Student: A tryptophan sits on a helix of our target, a plasmid stabilization protein from Hyphomicrobiales, with acidic residues close by. What does a binder need here?

The target is: MRVFVTDAAWDDMLDIVRTVARDNPQRADTFLDELYDACRDIGRFPLASPPLPDRPAAGIRRKVHGNYLIFYRLQAGTVEILRLVHGARDYERLLFPEG

The starting minibinder is: MSSEYLKEEAMRYLFRLLIFLFILIGRGEDSDEDFKRLFRRLRDRISTREFSDLSEAFAYIRRRIREVLRRR

The predicted pose of the binder on its target:
């Protein structure tokens, strides 16, 4: 399935990598490739992760990649990568501010 | 198919140059949004461009980045 990375997801990836680049620029370059590849790999098995249990009607799914979570949805035969969030953060308030 | 391969390699080349720019220019918070806009602009141009080979793709990315640096 084709994978489309949204502007918000690109911003998340760049923010993540900029944090790494402050300490280790060569690792930052490798990590950006890694995050990009992880996003594109979702297109191989887009249904492997179930919809988020709190908001199943939104159709948002979550894939774990290392310490990061990749949030995506399926739209018109395309995987839309919505956000990338560090797993230690309270991402539920970021994605669902009332809950 | 070869066009998609060349666009993908151009994207990865952009990654490497962008990290280098983060180190040299984009260290302040004031530059964060500028670099995000630069990346999105170059990503979009890569996605619409057809390249004949890797040399052309890499030269295109280098030229675009030089244009941005000259405007600073």
């Amino acid at each position: 399935m084709r994978v489309f990375v949204t502007d918000a997801a690109w911003d998340d990836m760049l923010d993540i990598v900029r944090t790494v680049a402050r300490d280790n620029p060569q690792r930052a370059d490798t990590f950006l490739d890694e995050l990009y590849d992880a996003c594109r790999d979702i297109g191989r098995f887009p249904l492997a992760s179930p919809p988020l249990p709190d908001r199943p009607a939104a159709g948002i799914r979550r894939k774990v990649h290392g310490n990061y979570l990749i949030f995506y949805r399926l739209q018109a035969g395309t995987v839309e990568i919505l956000r990338l969030v560090h797993g230690a953060r309270d991402y539920e308030r970021l994605l669902f501010p009332e809950g | 198919m070869s066009s998609e391969y060349l666009k993908e390699e151009a994207m990865r080349y952009l990654f490497r140059l962008l990290i280098f720019l983060f180190i040299l220019i984009g260290r302040g918070e004031d530059s964060d949004e500028d670099f995000k806009r630069l990346f999105r602009r170059l990503r979009d141009r890569i996605s619409t461009r057809e390249f004949s080979d890797l040399s052309e793709a890499f030269a295109y990315i280098r030229r675009r980045i030089r244009e941005v640096l000259r405007r600073r």

Tutor: We can compare each variant with the running best. Every structure and outcome is computed, with no measured affinity behind it. The residues being changed are the binder's, and the partners they contact are the target's.

Student: What happens with F15Y/D32N, in the first and second helices?

Tutor: The start has no reliable pose, so the old contacts are unknown. The variant ranks worse and also lacks a pose, leaving no structural explanation.

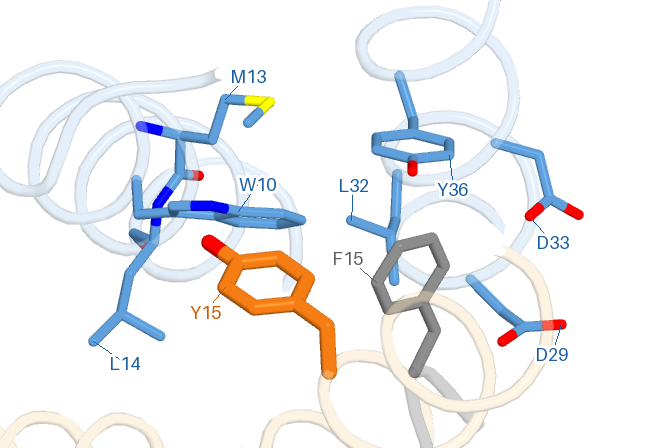
F15Y near target Trp10, Leu14 and Leu32, with the old side chain gray, the new one orange and target residues blue. Dashes in these pictures mark polar contacts in a single prediction; the text follows the consensus of the predictions, so the two can differ.

Student: And F15I/R27K/R40H, again from the start?

Tutor: It is predicted to bind far better and becomes the running best. Ile15 nestles against target Trp10, Leu14 and Leu32, His40 hydrogen-bonds to Asp11, and Lys27, in the loop, has no lasting partner. A compact branched side chain may suit that hydrophobic patch, though the three changes share the credit.

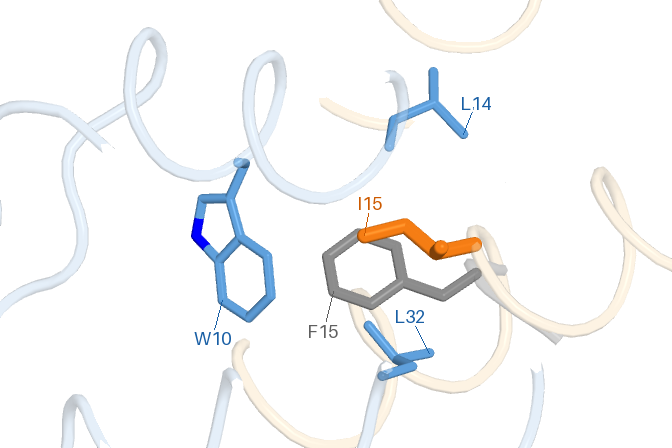
F15I with target Trp10, Leu14 and Leu32, the two binders superimposed.

Student: What about R16M/D32E?

Tutor: Arg16 forms salt bridges with target Asp29 and Asp33, and Asp32 forms one with Arg18. The calculation strongly disfavors the pair, and no dependable pose remains. Methionine cannot pair with acids, while glutamate's extra length may fit poorly.

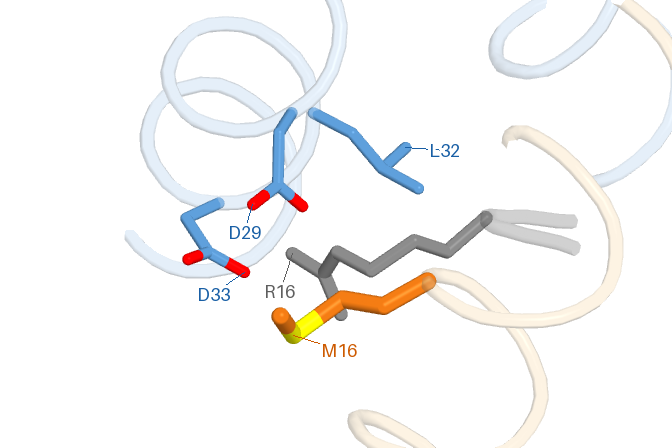
R16M beside target Asp29, Leu32 and Asp33.

Student: Does R16H/D32E, altering the same salt bridges, behave differently?

Tutor: It too ranks far worse, with no settled pose. Glu32 is common to both variants, but either position could be responsible.

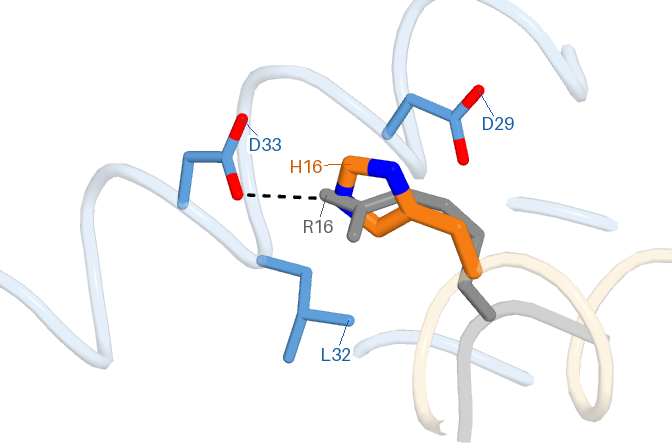
R16H beside target Asp29, Leu32 and Asp33.

Student: How does R16L/F35K/R43A fare?

Tutor: Besides Arg16's bridges, this involves Phe35, lying against target Arg18, and Arg43, paired with Asp7 and Asp11. The modelled interaction gets much weaker and the pose becomes uncertain. Plausibly both acidic patches lose partners while the new lysine repels Arg18.

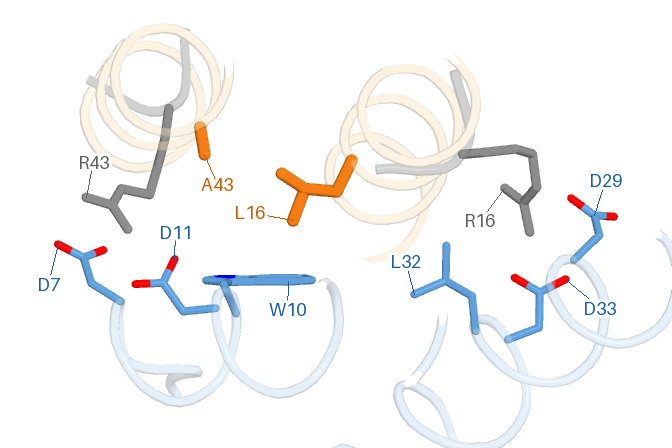
R16L and R43A overlaid on the earlier pose, with target Asp7, Asp11, Asp29 and Asp33.

Student: And E8A/F22H?

Tutor: Glu8 touches target Trp10, hydrogen-bonds to Tyr36 and pairs with Arg40; Phe22 has no regular partner. The ranking is essentially unchanged, so the running best stays. Ala8 still touches both aromatic rings and His22 grazes Arg18, suggesting that Glu8's polar bonds are dispensable.

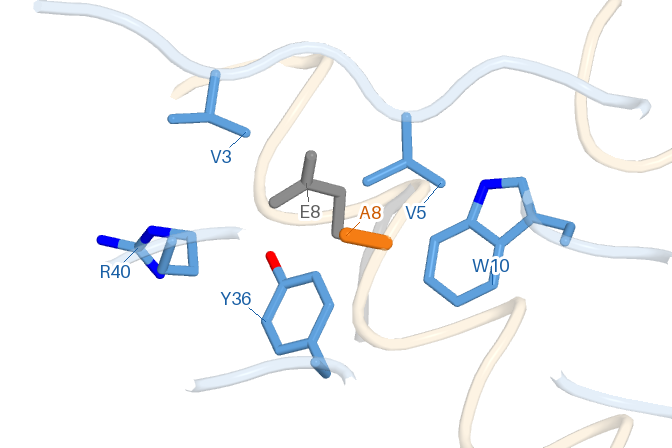
E8A near target Trp10, Tyr36 and Arg40.

Student: What does E8R/F39H do?

Tutor: It replaces that glutamate along with Phe39, which rests on target Trp10, Asp11 and Leu14. Binding is predicted to be severely impaired, with no reliable pose. Arg8 might repel target Arg40, and histidine offers a less hydrophobic ring.

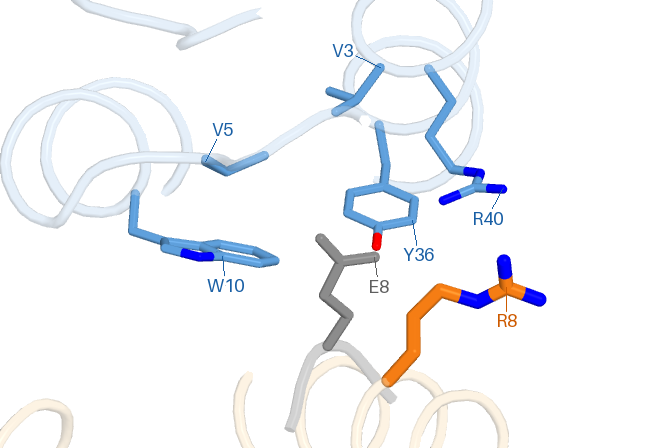
E8R near target Trp10, Tyr36 and Arg40.

Student: How about I15V/K36R?

Tutor: Ile15 occupies the hydrophobic patch, and Lys36 pairs with target Asp15. Conservative as they look, the changes rank far worse and leave the pose unresolved. Valine may underfill the patch, or arginine may be too bulky.

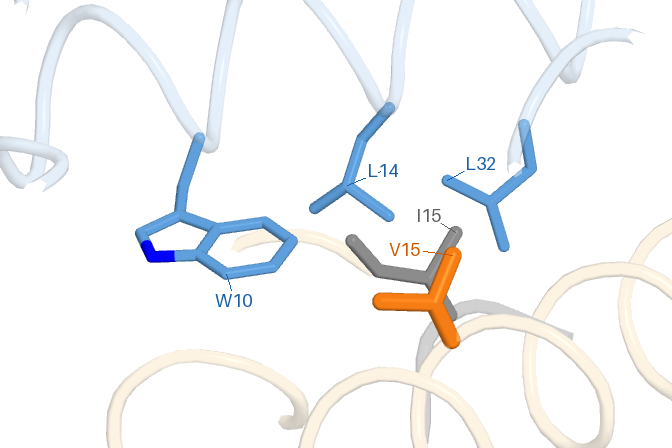
I15V with target Trp10, Leu14 and Leu32.

Student: What comes of R16H/L18M/L42I?

Tutor: Arg16 bridges the two aspartates, while neither leucine regularly touches the target. The calculation rates it about level, and it is not kept. His16 hydrogen-bonds to target Asp29 and Asp33; Met18 and Ile42 stay clear. Hydrogen bonds apparently suffice here, pointing to Glu32 as the trouble in R16H/D32E.

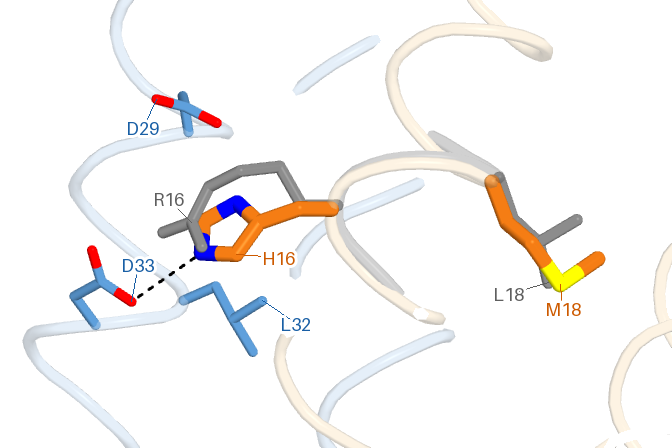
R16H and L18M, with target Asp29, Leu32 and Asp33.

Student: And E4Y/M11W/F39K?

Tutor: Glu4 has no consistent contact, but Met11 and Phe39 both lean on target Trp10. The variant is heavily disfavored by the calculation and has no clear pose. Tryptophan may crowd that ring, or lysine may poorly replace Phe39's packing.

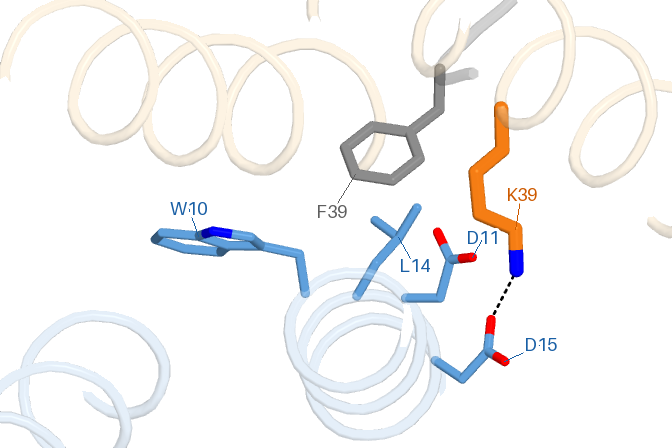
F39K near target Trp10, Asp11, Leu14 and Asp15.

Student: What about I25E/F39Y?

Tutor: Ile25 has no steady partner, and Phe39 lies against target Trp10, Asp11 and Leu14. The pair is predicted to improve binding, giving a new running best. Tyr39 keeps packing against Leu14 and adds a hydrogen bond to Asp11, the likely benefit. Glu25 remains uninvolved, though an indirect effect is possible.

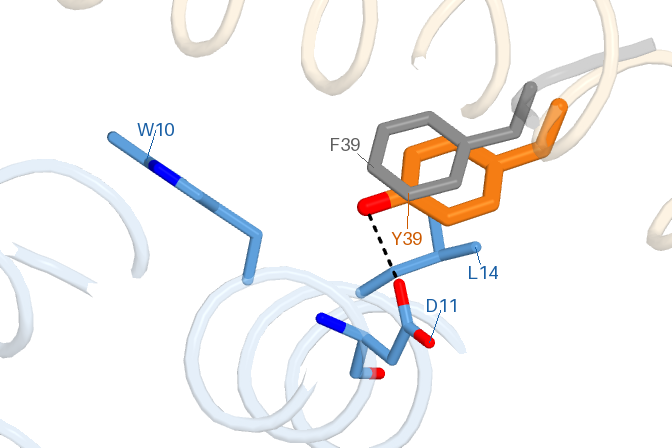
F39Y with target Trp10, Asp11 and Leu14.

Student: How does E8W/I19Q rank?

Tutor: Glu8 still meets target Trp10, Tyr36 and Arg40, while Ile19 contacts Val17 and Arg18. It ranks far worse, without a trustworthy pose. Tryptophan may be oversized, and glutamine puts a polar group against a valine.

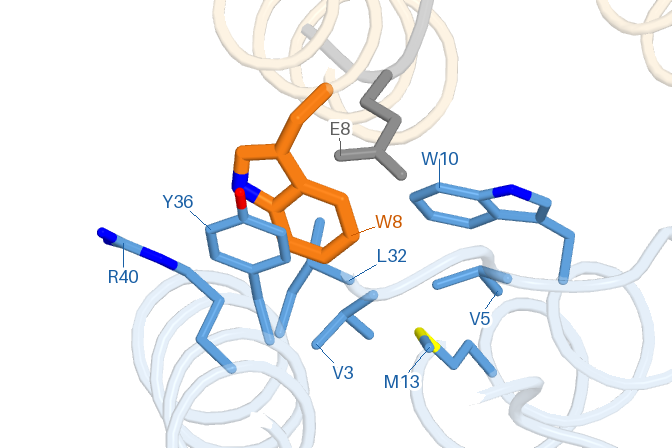
E8W among target Val5, Trp10, Tyr36 and Arg40.

Student: And E4L/R16F/F35Y?

Tutor: Glu4 now pairs with target Arg2, Arg16 holds its aspartates, and Phe35 touches Leu14 and Arg18. The modelled interaction weakens sharply and the pose is lost. One suspect is Phe16, whose ring cannot hydrogen-bond to the acids as arginine and histidine do.

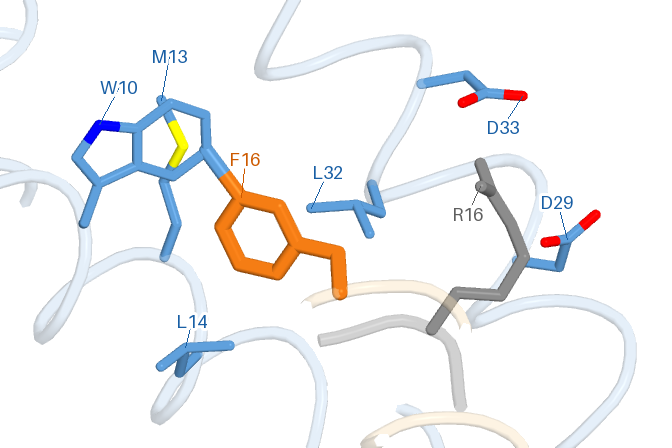
R16F near target Asp29, Leu32 and Asp33.

Student: What happens with E4N/F22W/D32A?

Tutor: Glu4 bridges to target Arg2 and Asp32 to Arg18 and Arg22; Phe22 lacks a stable contact. The calculation favors this variant, which becomes the running best. Asn4 brushes target Val3 and Phe4, Ala32 touches Arg18, and Trp22 lies against Arg18 and Arg22. Binder Lys27 and Glu29 also engage target Arg22. A broad aromatic ring suits arginines, which may outweigh the lost salt bridges.

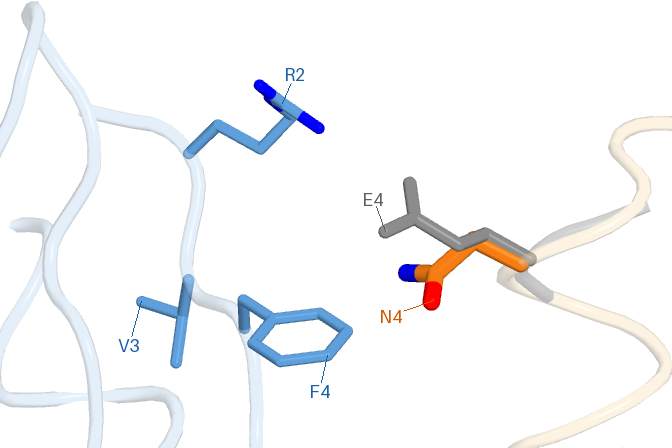
E4N beside target Arg2, Val3 and Phe4.

Student: How about R12Y/I15L/R43N?

Tutor: Arg12 touches target Trp10 and Tyr36 and pairs with Asp33, Ile15 fills its patch, and Arg43 bridges Asp7 and Asp11. It is predicted to bind far worse, with no firm pose. Losing both arginines could explain that, so leucine's own effect is unclear.

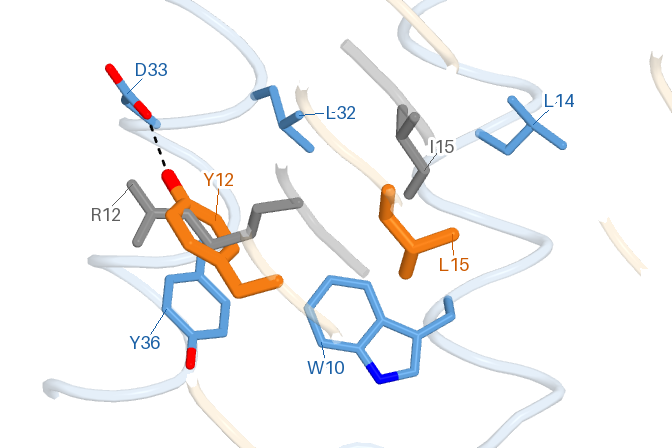
R12Y and I15L with target Trp10, Leu14, Leu32, Asp33 and Tyr36.

Student: And R12I/A32D/R43Y, involving the same arginines and Ala32, which touches target Arg18?

Tutor: This ranks far worse, although it keeps a pose. Ile12 contacts target Trp10, Leu32 and Tyr36, Tyr43 hydrogen-bonds to Asp7, and Asp32 regains its bridges. Those gains seemingly cannot replace the arginines' salt bridges, and binder Glu29's bridge to Arg22 disappears too.

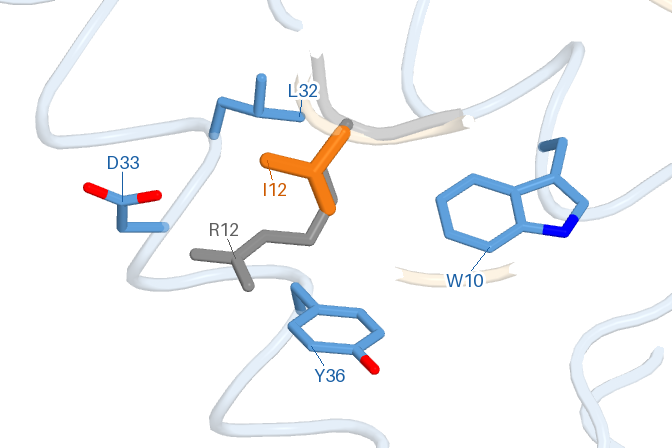
R12I with target Trp10, Leu32, Asp33 and Tyr36.

Student: What does R12H/K27M/E29L do?

Tutor: Arg12 pairs with target Asp33, Lys27 hydrogen-bonds to Arg22's backbone, and Glu29 pairs with its side chain. The calculation strongly disfavors the variant and finds no convincing pose. Removing polar anchors at two places probably contributes.

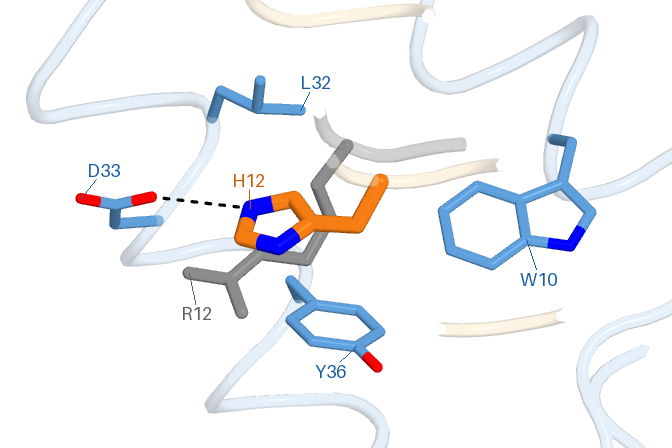
R12H near target Trp10, Asp33 and Tyr36.

Student: And E8M/I19V?

Tutor: Glu8 meets target Trp10, Tyr36 and Arg40, while Ile19 touches Leu14, Val17 and Arg18. The modelled interaction gets stronger, and both changes are kept. Met8 retains those three neighbors and reaches Val3 and Val5 on the target's strand; Val19 touches only Val17. Binder Asn4 gains a hydrogen bond to Val3's backbone. Flexible methionine probably fills this largely hydrophobic corner better than glutamate.

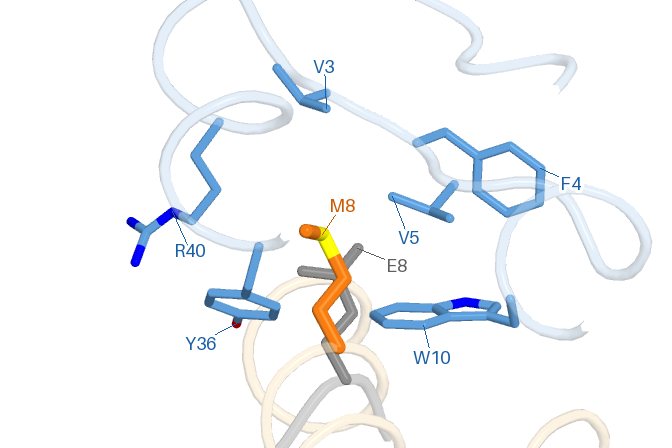
E8M among target Val3, Val5, Trp10, Tyr36 and Arg40.

Student: Which design is best overall?

Tutor: That last one, which has a confident modelled interface and ranks far better than the start. It carries E4N/E8M/F15I/I19V/F22W/I25E/R27K/D32A/F39Y/R40H.

Its sequence is: MSSNYLKMEAMRYLIRLLVFLWILEGKGEDSAEDFKRLYHRLRDRISTREFSDLSEAFAYIRRRIREVLRRR

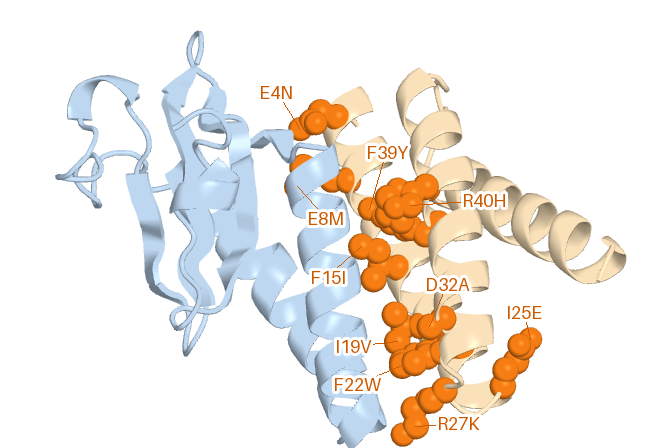
The final complex, with the target pale blue, the binder pale orange and side chains that differ from the start as orange spheres.

Student: So what does this target want?

Tutor: The predictions favor a hydrophobic center around target Trp10, formed by binder Met8, Met11, Ile15 and Tyr39, the last also hydrogen-bonding to Asp11. Val19 extends the packing to target Val17.

Around it, they favor binder Arg12 facing target Asp33, a hydrogen-bond donor at 16 facing Asp29 and Asp33, Lys36 facing Asp15, and Arg43 facing Asp7 and Asp11. The target's Arg18 and Arg22 are met by binder Trp22, Lys27, Glu29 and a small Ala32.

They disfavor variants with arginine or tryptophan at binder position 8, nonpolar residues at 16, glutamate at 32, histidine or lysine at 39, or replacements for Arg12, Ile15 or Arg43. Since every variant combines changes, each single-position preference remains an inference.